User: The target is a short-chain dehydrogenase/reductase family oxidoreductase from Eubacteriales.

Target sequence: MKYLVNAAGFGKIGPVGSIASGDETGMVRVNCEALVAVTHLVLPYMTHNSRILMFASAASFLPQPDFAVYAATKAFVLSYSRALNEELKDRDIAVTAVCPGPVRTEFFDIAETTGQIPLYKMLVMANPRHVVRKAIKDSIVKRDISVYGLTMKAFHLLTKVVPHRLLLYVMRKF

Starting binder: DEYEYAEAFYEELKEMYDAELEKEIIVDGQPALRILRNKNGDLPGITYTPKDGTPFTIDPDEIDLN

All structures and binding outcomes here are computed, and none is measured in an assay.

The first candidate is Phe9→Leu in the binder's first helix, where Phe9 lies against target Val5, Leu53, Phe55, Val98, Val132, Ala135 and Ile136. What happens?

Reply: Predicted affinity is about unchanged, so the starting binder remains the template, the design on which edits are made. Leu9 keeps these contacts except Val98 and Ala135, suggesting that a smaller hydrophobic side chain covers enough of the patch.

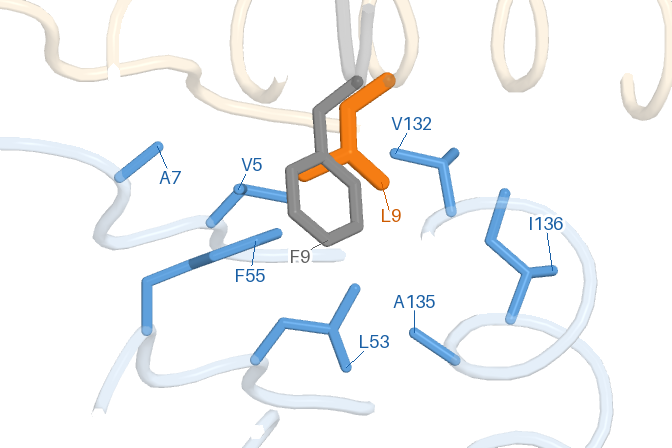
Phe9→Leu near target Leu53, Phe55 and Val132, with the old side chain gray, the new one orange and target residues blue. Only one of the repeated predictions is pictured each time, with dashes for its possible hydrogen bonds; the text counts only contacts that most of the models share.

User: What about Glu4→Arg, Met16→Tyr and Leu43→Glu together? Glu4 touches target Pro128 and Met16 touches Ile136, while Leu43 rests on Met1 and pairs its backbone with Lys2.

Reply: The combination is predicted to weaken binding and is dropped. No reliable bound structure emerges. Putting a charge in place of Leu43's nonpolar contact may be costly, but the edits cannot be separated.

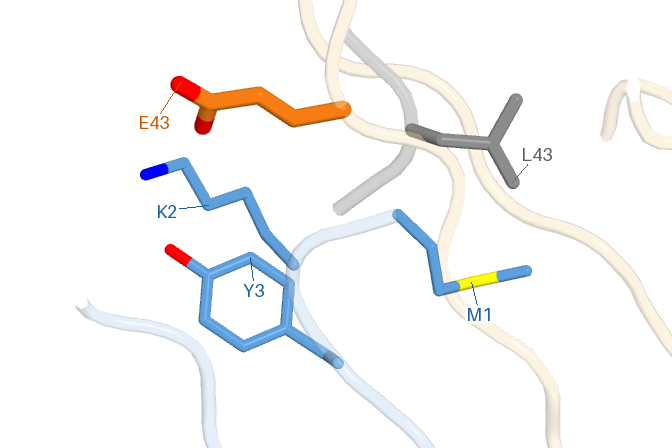
Leu43→Glu beside target Met1, Lys2 and Tyr3.

User: And Tyr5→Gly, Ala8→Gln and Glu12→Gln? Tyr5 meets target Phe55, Pro100, Pro128 and Val131, and Ala8 meets Pro128 and Val132. Glu12 forms salt bridges with Arg129 and Arg133 and touches Val132 and Ile136.

Reply: Predicted affinity decreases, and the template stays. The binder's placement becomes uncertain. Glycine removes an aromatic ring and tends to destabilize helices, while Gln12 cannot form salt bridges; either could contribute, as could the bulkier Gln8.

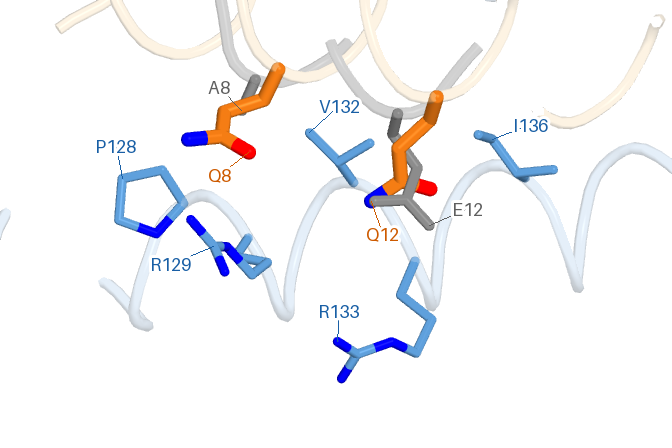
Glu12→Gln and Ala8→Gln near target Pro128, Arg129, Val132 and Arg133.

User: How does Pro50→Arg fare? This loop proline sits against target Ala8.

Reply: It is expected neither to help nor to hurt, and is not kept. Arg50 still touches Ala8 and finds no partner for its charge.

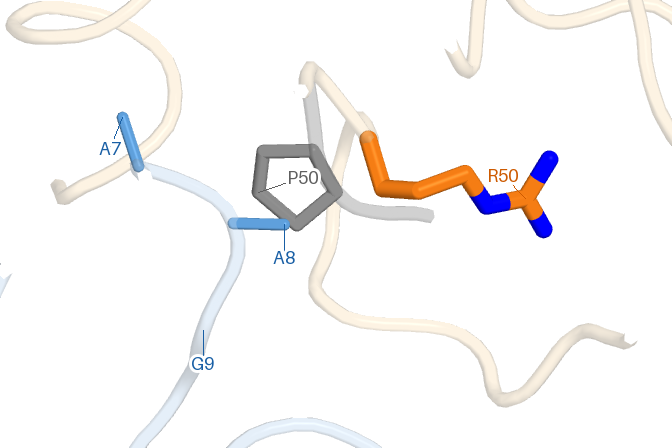
Pro50→Arg beside target Ala7, Ala8 and Gly9.

User: What about Asn66→Met, at the binder's C-terminus, where the asparagine leans on target Tyr45?

Reply: Predicted binding holds level, leaving the template as it is. Met66 gives up Tyr45 and only grazes target Lys2, so that terminal contact seems dispensable.

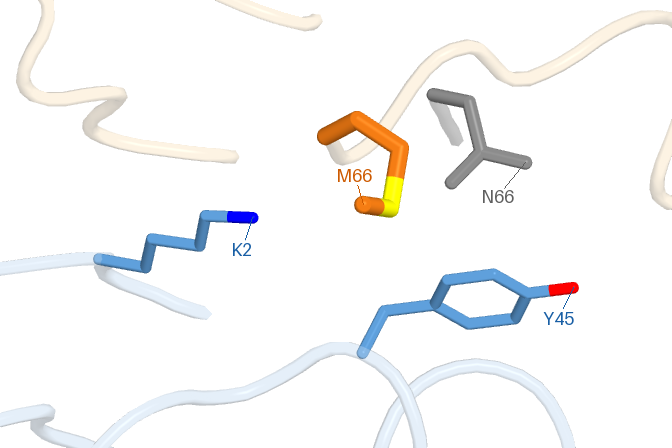
Asn66→Met with target Lys2 and Tyr45.

User: Next come Asp1→Gln, Glu12→Trp and Ile46→Gln. Asp1 has no consistent target contact, and Glu12 has its arginine salt bridges. Ile46, in the third strand, touches target Met1, Leu4 and Val42 and makes backbone hydrogen bonds with Tyr3 and Val5.

Reply: These edits are expected to hurt and are discarded. They yield no dependable model of the complex. Losing Glu12's charge and placing a polar group against a hydrophobic surface are plausible causes, though neither is isolated.

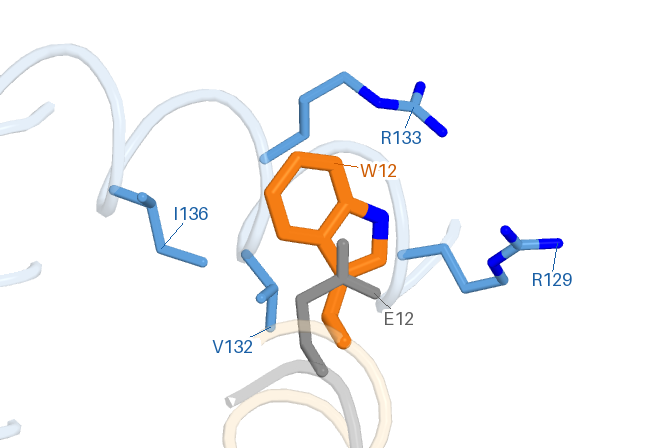
Glu12→Trp near target Arg129, Val132, Arg133 and Ile136.

User: What does Glu2→Tyr do? Glu2 forms a salt bridge with target Lys74, hydrogen-bonds to Tyr70 and the backbone of Gly9 and Phe10, and touches Phe55.

Reply: Predicted affinity barely moves, and the template is retained. Tyr2 keeps the Tyr70 hydrogen bond and lies against Gly9, Phe10, Phe55 and Lys74, perhaps trading polar bonds for packing. Elsewhere, binder Gly45 gains backbone hydrogen bonds with target Tyr3 and Val5.

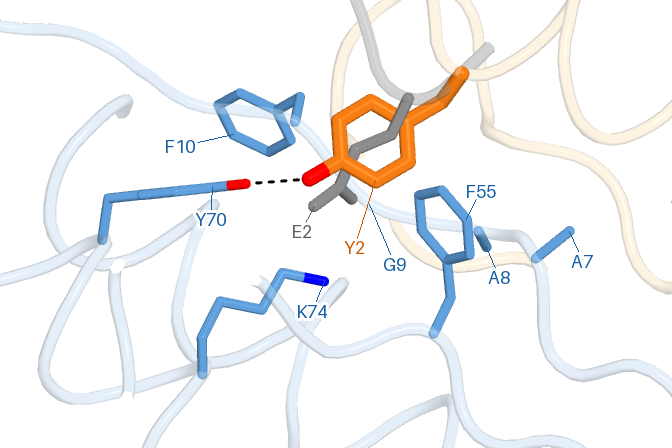
Glu2→Tyr among target Gly9, Phe10, Phe55, Tyr70 and Lys74.

User: And Ala6→Val, Leu13→Trp and Pro60→Leu? Ala6 only brushes target Ala7, Leu13 touches Tyr3, and Pro60 touches Leu41.

Reply: The set makes no clear difference to predicted binding and is not adopted. Val6 and Leu60 keep the old contacts, while Trp13 also reaches target Ile136. These sites appear to have room for larger nonpolar groups.

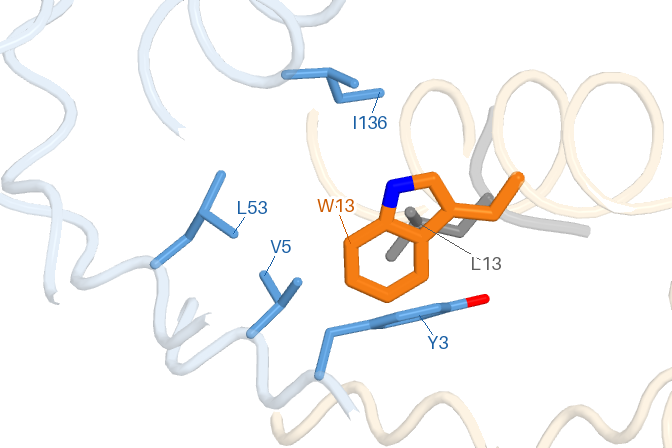
Leu13→Trp near target Tyr3, Val5, Leu53 and Ile136.

User: What of the loop edits Gly53→Ser, Ile63→Thr and Leu65→Val? Gly53 skims target Phe10, Ile63 skims Leu41, and Leu65 rests on Val42 and Tyr45.

Reply: Together they are predicted to weaken binding, so the template stands. The binding arrangement is unresolved. The shorter Val65 might lose packing, or Ser53 might restrict the loop, but no single edit can be blamed.

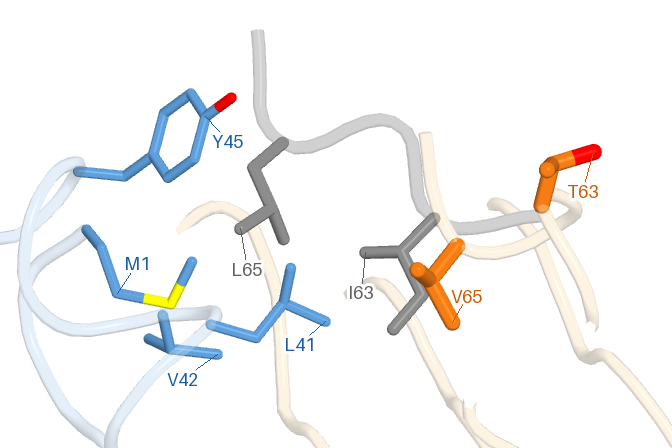
Leu65→Val and Ile63→Thr, overlaid on the template's pose, near target Leu41, Val42 and Tyr45.

User: What happens with Glu2→Ser, replacing the glutamate that engages target Gly9, Phe10, Phe55, Tyr70 and Lys74?

Reply: Predicted affinity stays similar, and Glu2 remains. Ser2 keeps only its packing and hydrogen bond with Gly9. Since serine and tyrosine are both tolerated, the Lys74 salt bridge seems to contribute little overall.

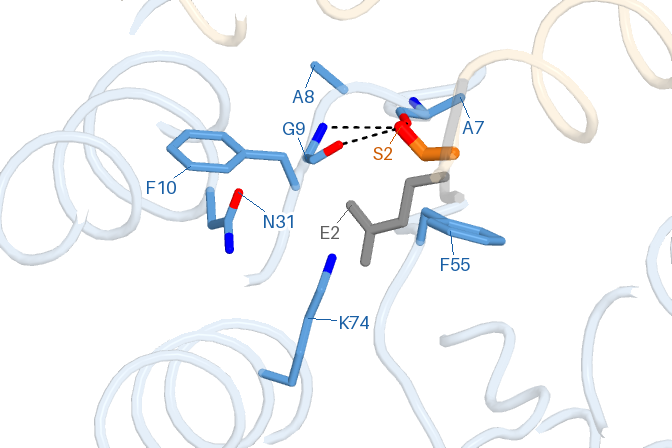
Glu2→Ser near target Gly9, Phe10 and Lys74.

User: And Phe9→Tyr, in the hydrophobic patch around target Leu53, Phe55 and Val132?

Reply: The effect is predicted to be neutral, so the edit is set aside. Tyr9 touches Val5, Leu53, Val132, Ala135 and Ile136 but loses Phe55 and Val98. The patch apparently accepts several large, mostly nonpolar side chains.

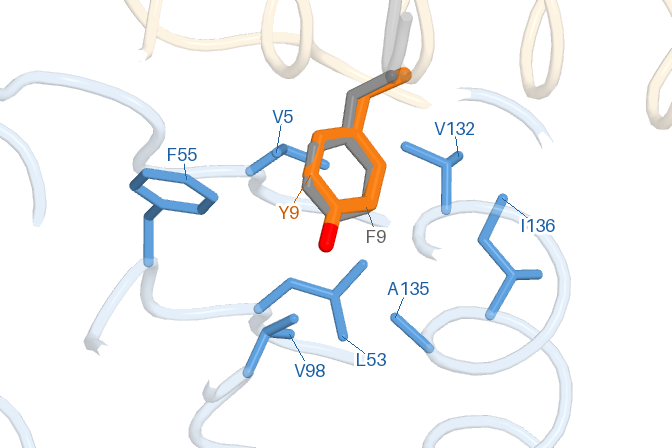
Phe9→Tyr among target Val5, Leu53, Phe55, Val132 and Ile136.

User: How about Tyr17→Trp? This helix tyrosine lies against target Tyr3.

Reply: No appreciable change in binding is expected, and Tyr17 stays. Trp17 adds target Met1, and binder Gly45 gains a backbone hydrogen bond with Tyr3. Binder Ile46 loses Met1 and Leu4, which may offset those gains.

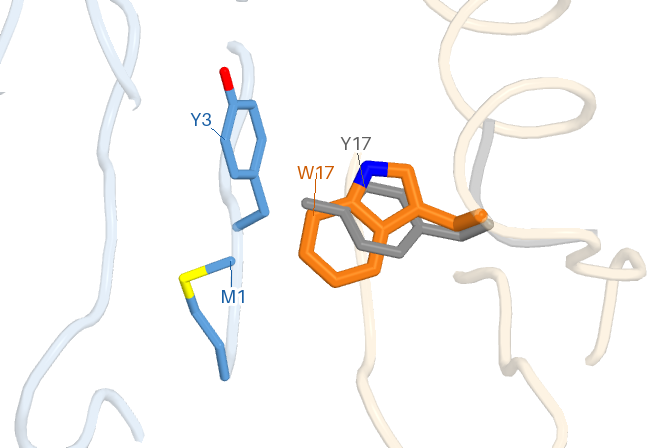
Tyr17→Trp beside target Met1 and Tyr3.

User: What does Gly45→Ile do? This glycine in the binder's third strand makes only glancing contact with target Tyr3.

Reply: Predicted affinity increases greatly, and this candidate becomes the template. Ile45 makes backbone hydrogen bonds with target Tyr3 and Val5 and settles against Leu4 and Val42. Binder Ile46 gives up Leu4 and its Val5 hydrogen bond, while binder Asp42 and Leu43 now hydrogen-bond to the backbone of target Met1.

The strand pairing appears to shift by one residue. Gly45 forms similar backbone bonds in the Glu2→Tyr candidate without a predicted gain, so the likely advantage is isoleucine's hydrophobic packing and its preference, as a β-branched residue, for strands.

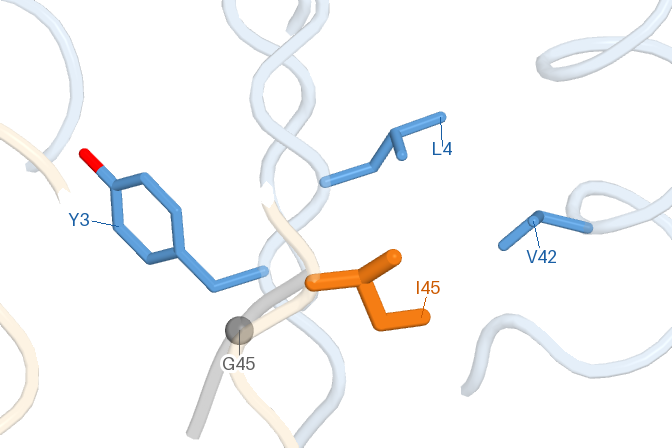
Gly45→Ile beside target Tyr3, Leu4 and Val42.

User: How does Phe9→Leu fare on this template, where Phe9 touches target Val5, Leu53, Phe55, Val132, Ala135 and Ile136?

Reply: Predicted binding is again much the same, and the template does not change. Leu9 loses only Ala135 from those contacts, so the ring still seems unnecessary.

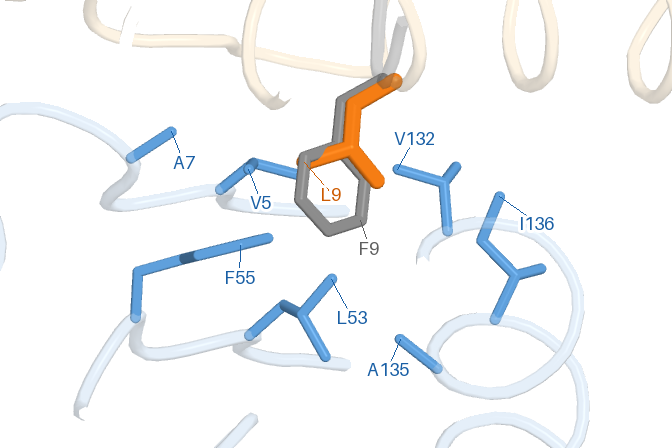
Phe9→Leu among target Val5, Leu53, Phe55, Val132 and Ile136.

User: And Leu13→Lys? In the template, this helix leucine touches target Tyr3 and Ile136.

Reply: It is predicted to weaken binding sharply and is rejected. Lys13 still reaches both residues, but binder Tyr17 and Leu43 lose interactions with target Met1. A new salt bridge from binder Glu15 to target Arg129 does not compensate. Placing a charge in nonpolar surroundings is the likely cost, consistent with the tolerance of the candidate containing Trp13.

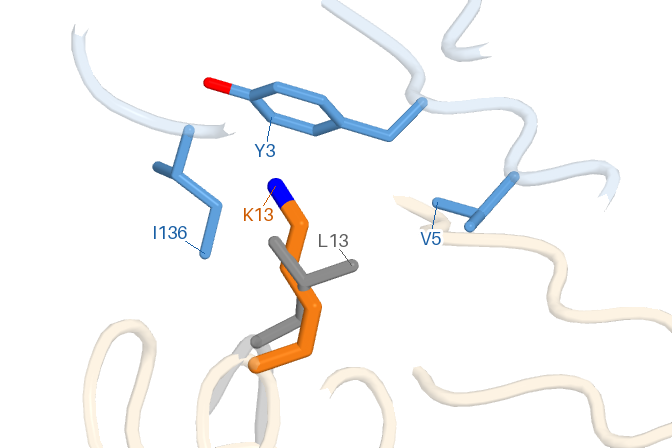
Leu13→Lys near target Tyr3, Val5 and Ile136.

User: What about Phe9→Leu with Glu20→Lys and Pro44→Val? Phe9 occupies its hydrophobic patch, Glu20 in the first strand has no lasting target contact, and Pro44 in the third just grazes target Tyr3.

Reply: The combination is predicted to strengthen binding and becomes the template. Leu9 keeps the patch except Ala135, Lys20 makes no stable contact, and Val44 still only grazes Tyr3, so the contacts do not explain the gain. Leu9 alone is neutral, which points to the other edits or their combination. Valine could favor a regular strand by restoring the backbone NH that proline lacks, but that edit is not isolated.

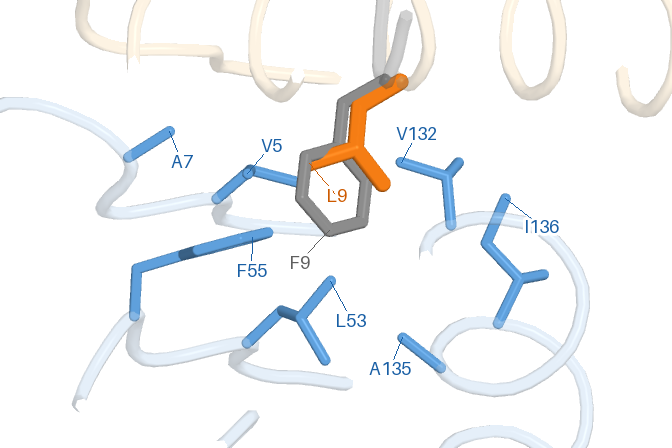
Phe9→Leu near target Val5, Leu53, Phe55, Val132 and Ile136.

User: Which design is best overall?

Reply: The one carrying Phe9→Leu, Glu20→Lys, Pro44→Val and Gly45→Ile. It has a confidently modelled interface and is predicted to bind far more strongly than the starting binder.

Final binder: DEYEYAEALYEELKEMYDAKLEKEIIVDGQPALRILRNKNGDLVIITYTPKDGTPFTIDPDEIDLN

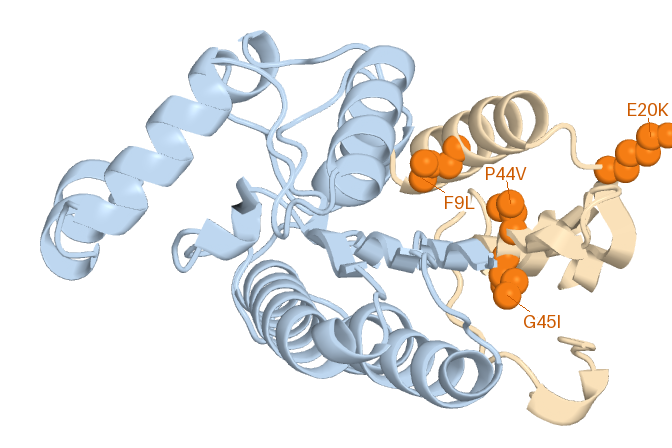
The final complex, with the target pale blue, the binder pale orange and side chains that differ from the start as orange spheres.

User: What does this target want from a binder?

Reply: The predictions favor a strand paired with the target's N-terminal strand through binder Leu43, Ile45 and Thr47. The clearest gain comes from a β-branched hydrophobic side chain at binder position 45, against target Leu4 and Val42.

They also favor a helix with a nonpolar face. Binder position 9 accepts leucine, phenylalanine or tyrosine near target Leu53 and Val132, while position 13 suits a hydrophobic residue against Tyr3 and Ile136. Binder Tyr5 covers target Phe55 and Pro100, Glu12 pairs with Arg129 and Arg133, and Leu65 meets Val42 and Tyr45. These look worth keeping, though the evidence comes only from combined edits.

Binder positions 2, 17, 50 and 66 tolerate the edits tried without a predicted gain. The predictions argue most clearly against lysine at position 13 and glycine at 45, and more tentatively against making the strand's hydrophobic contacts polar.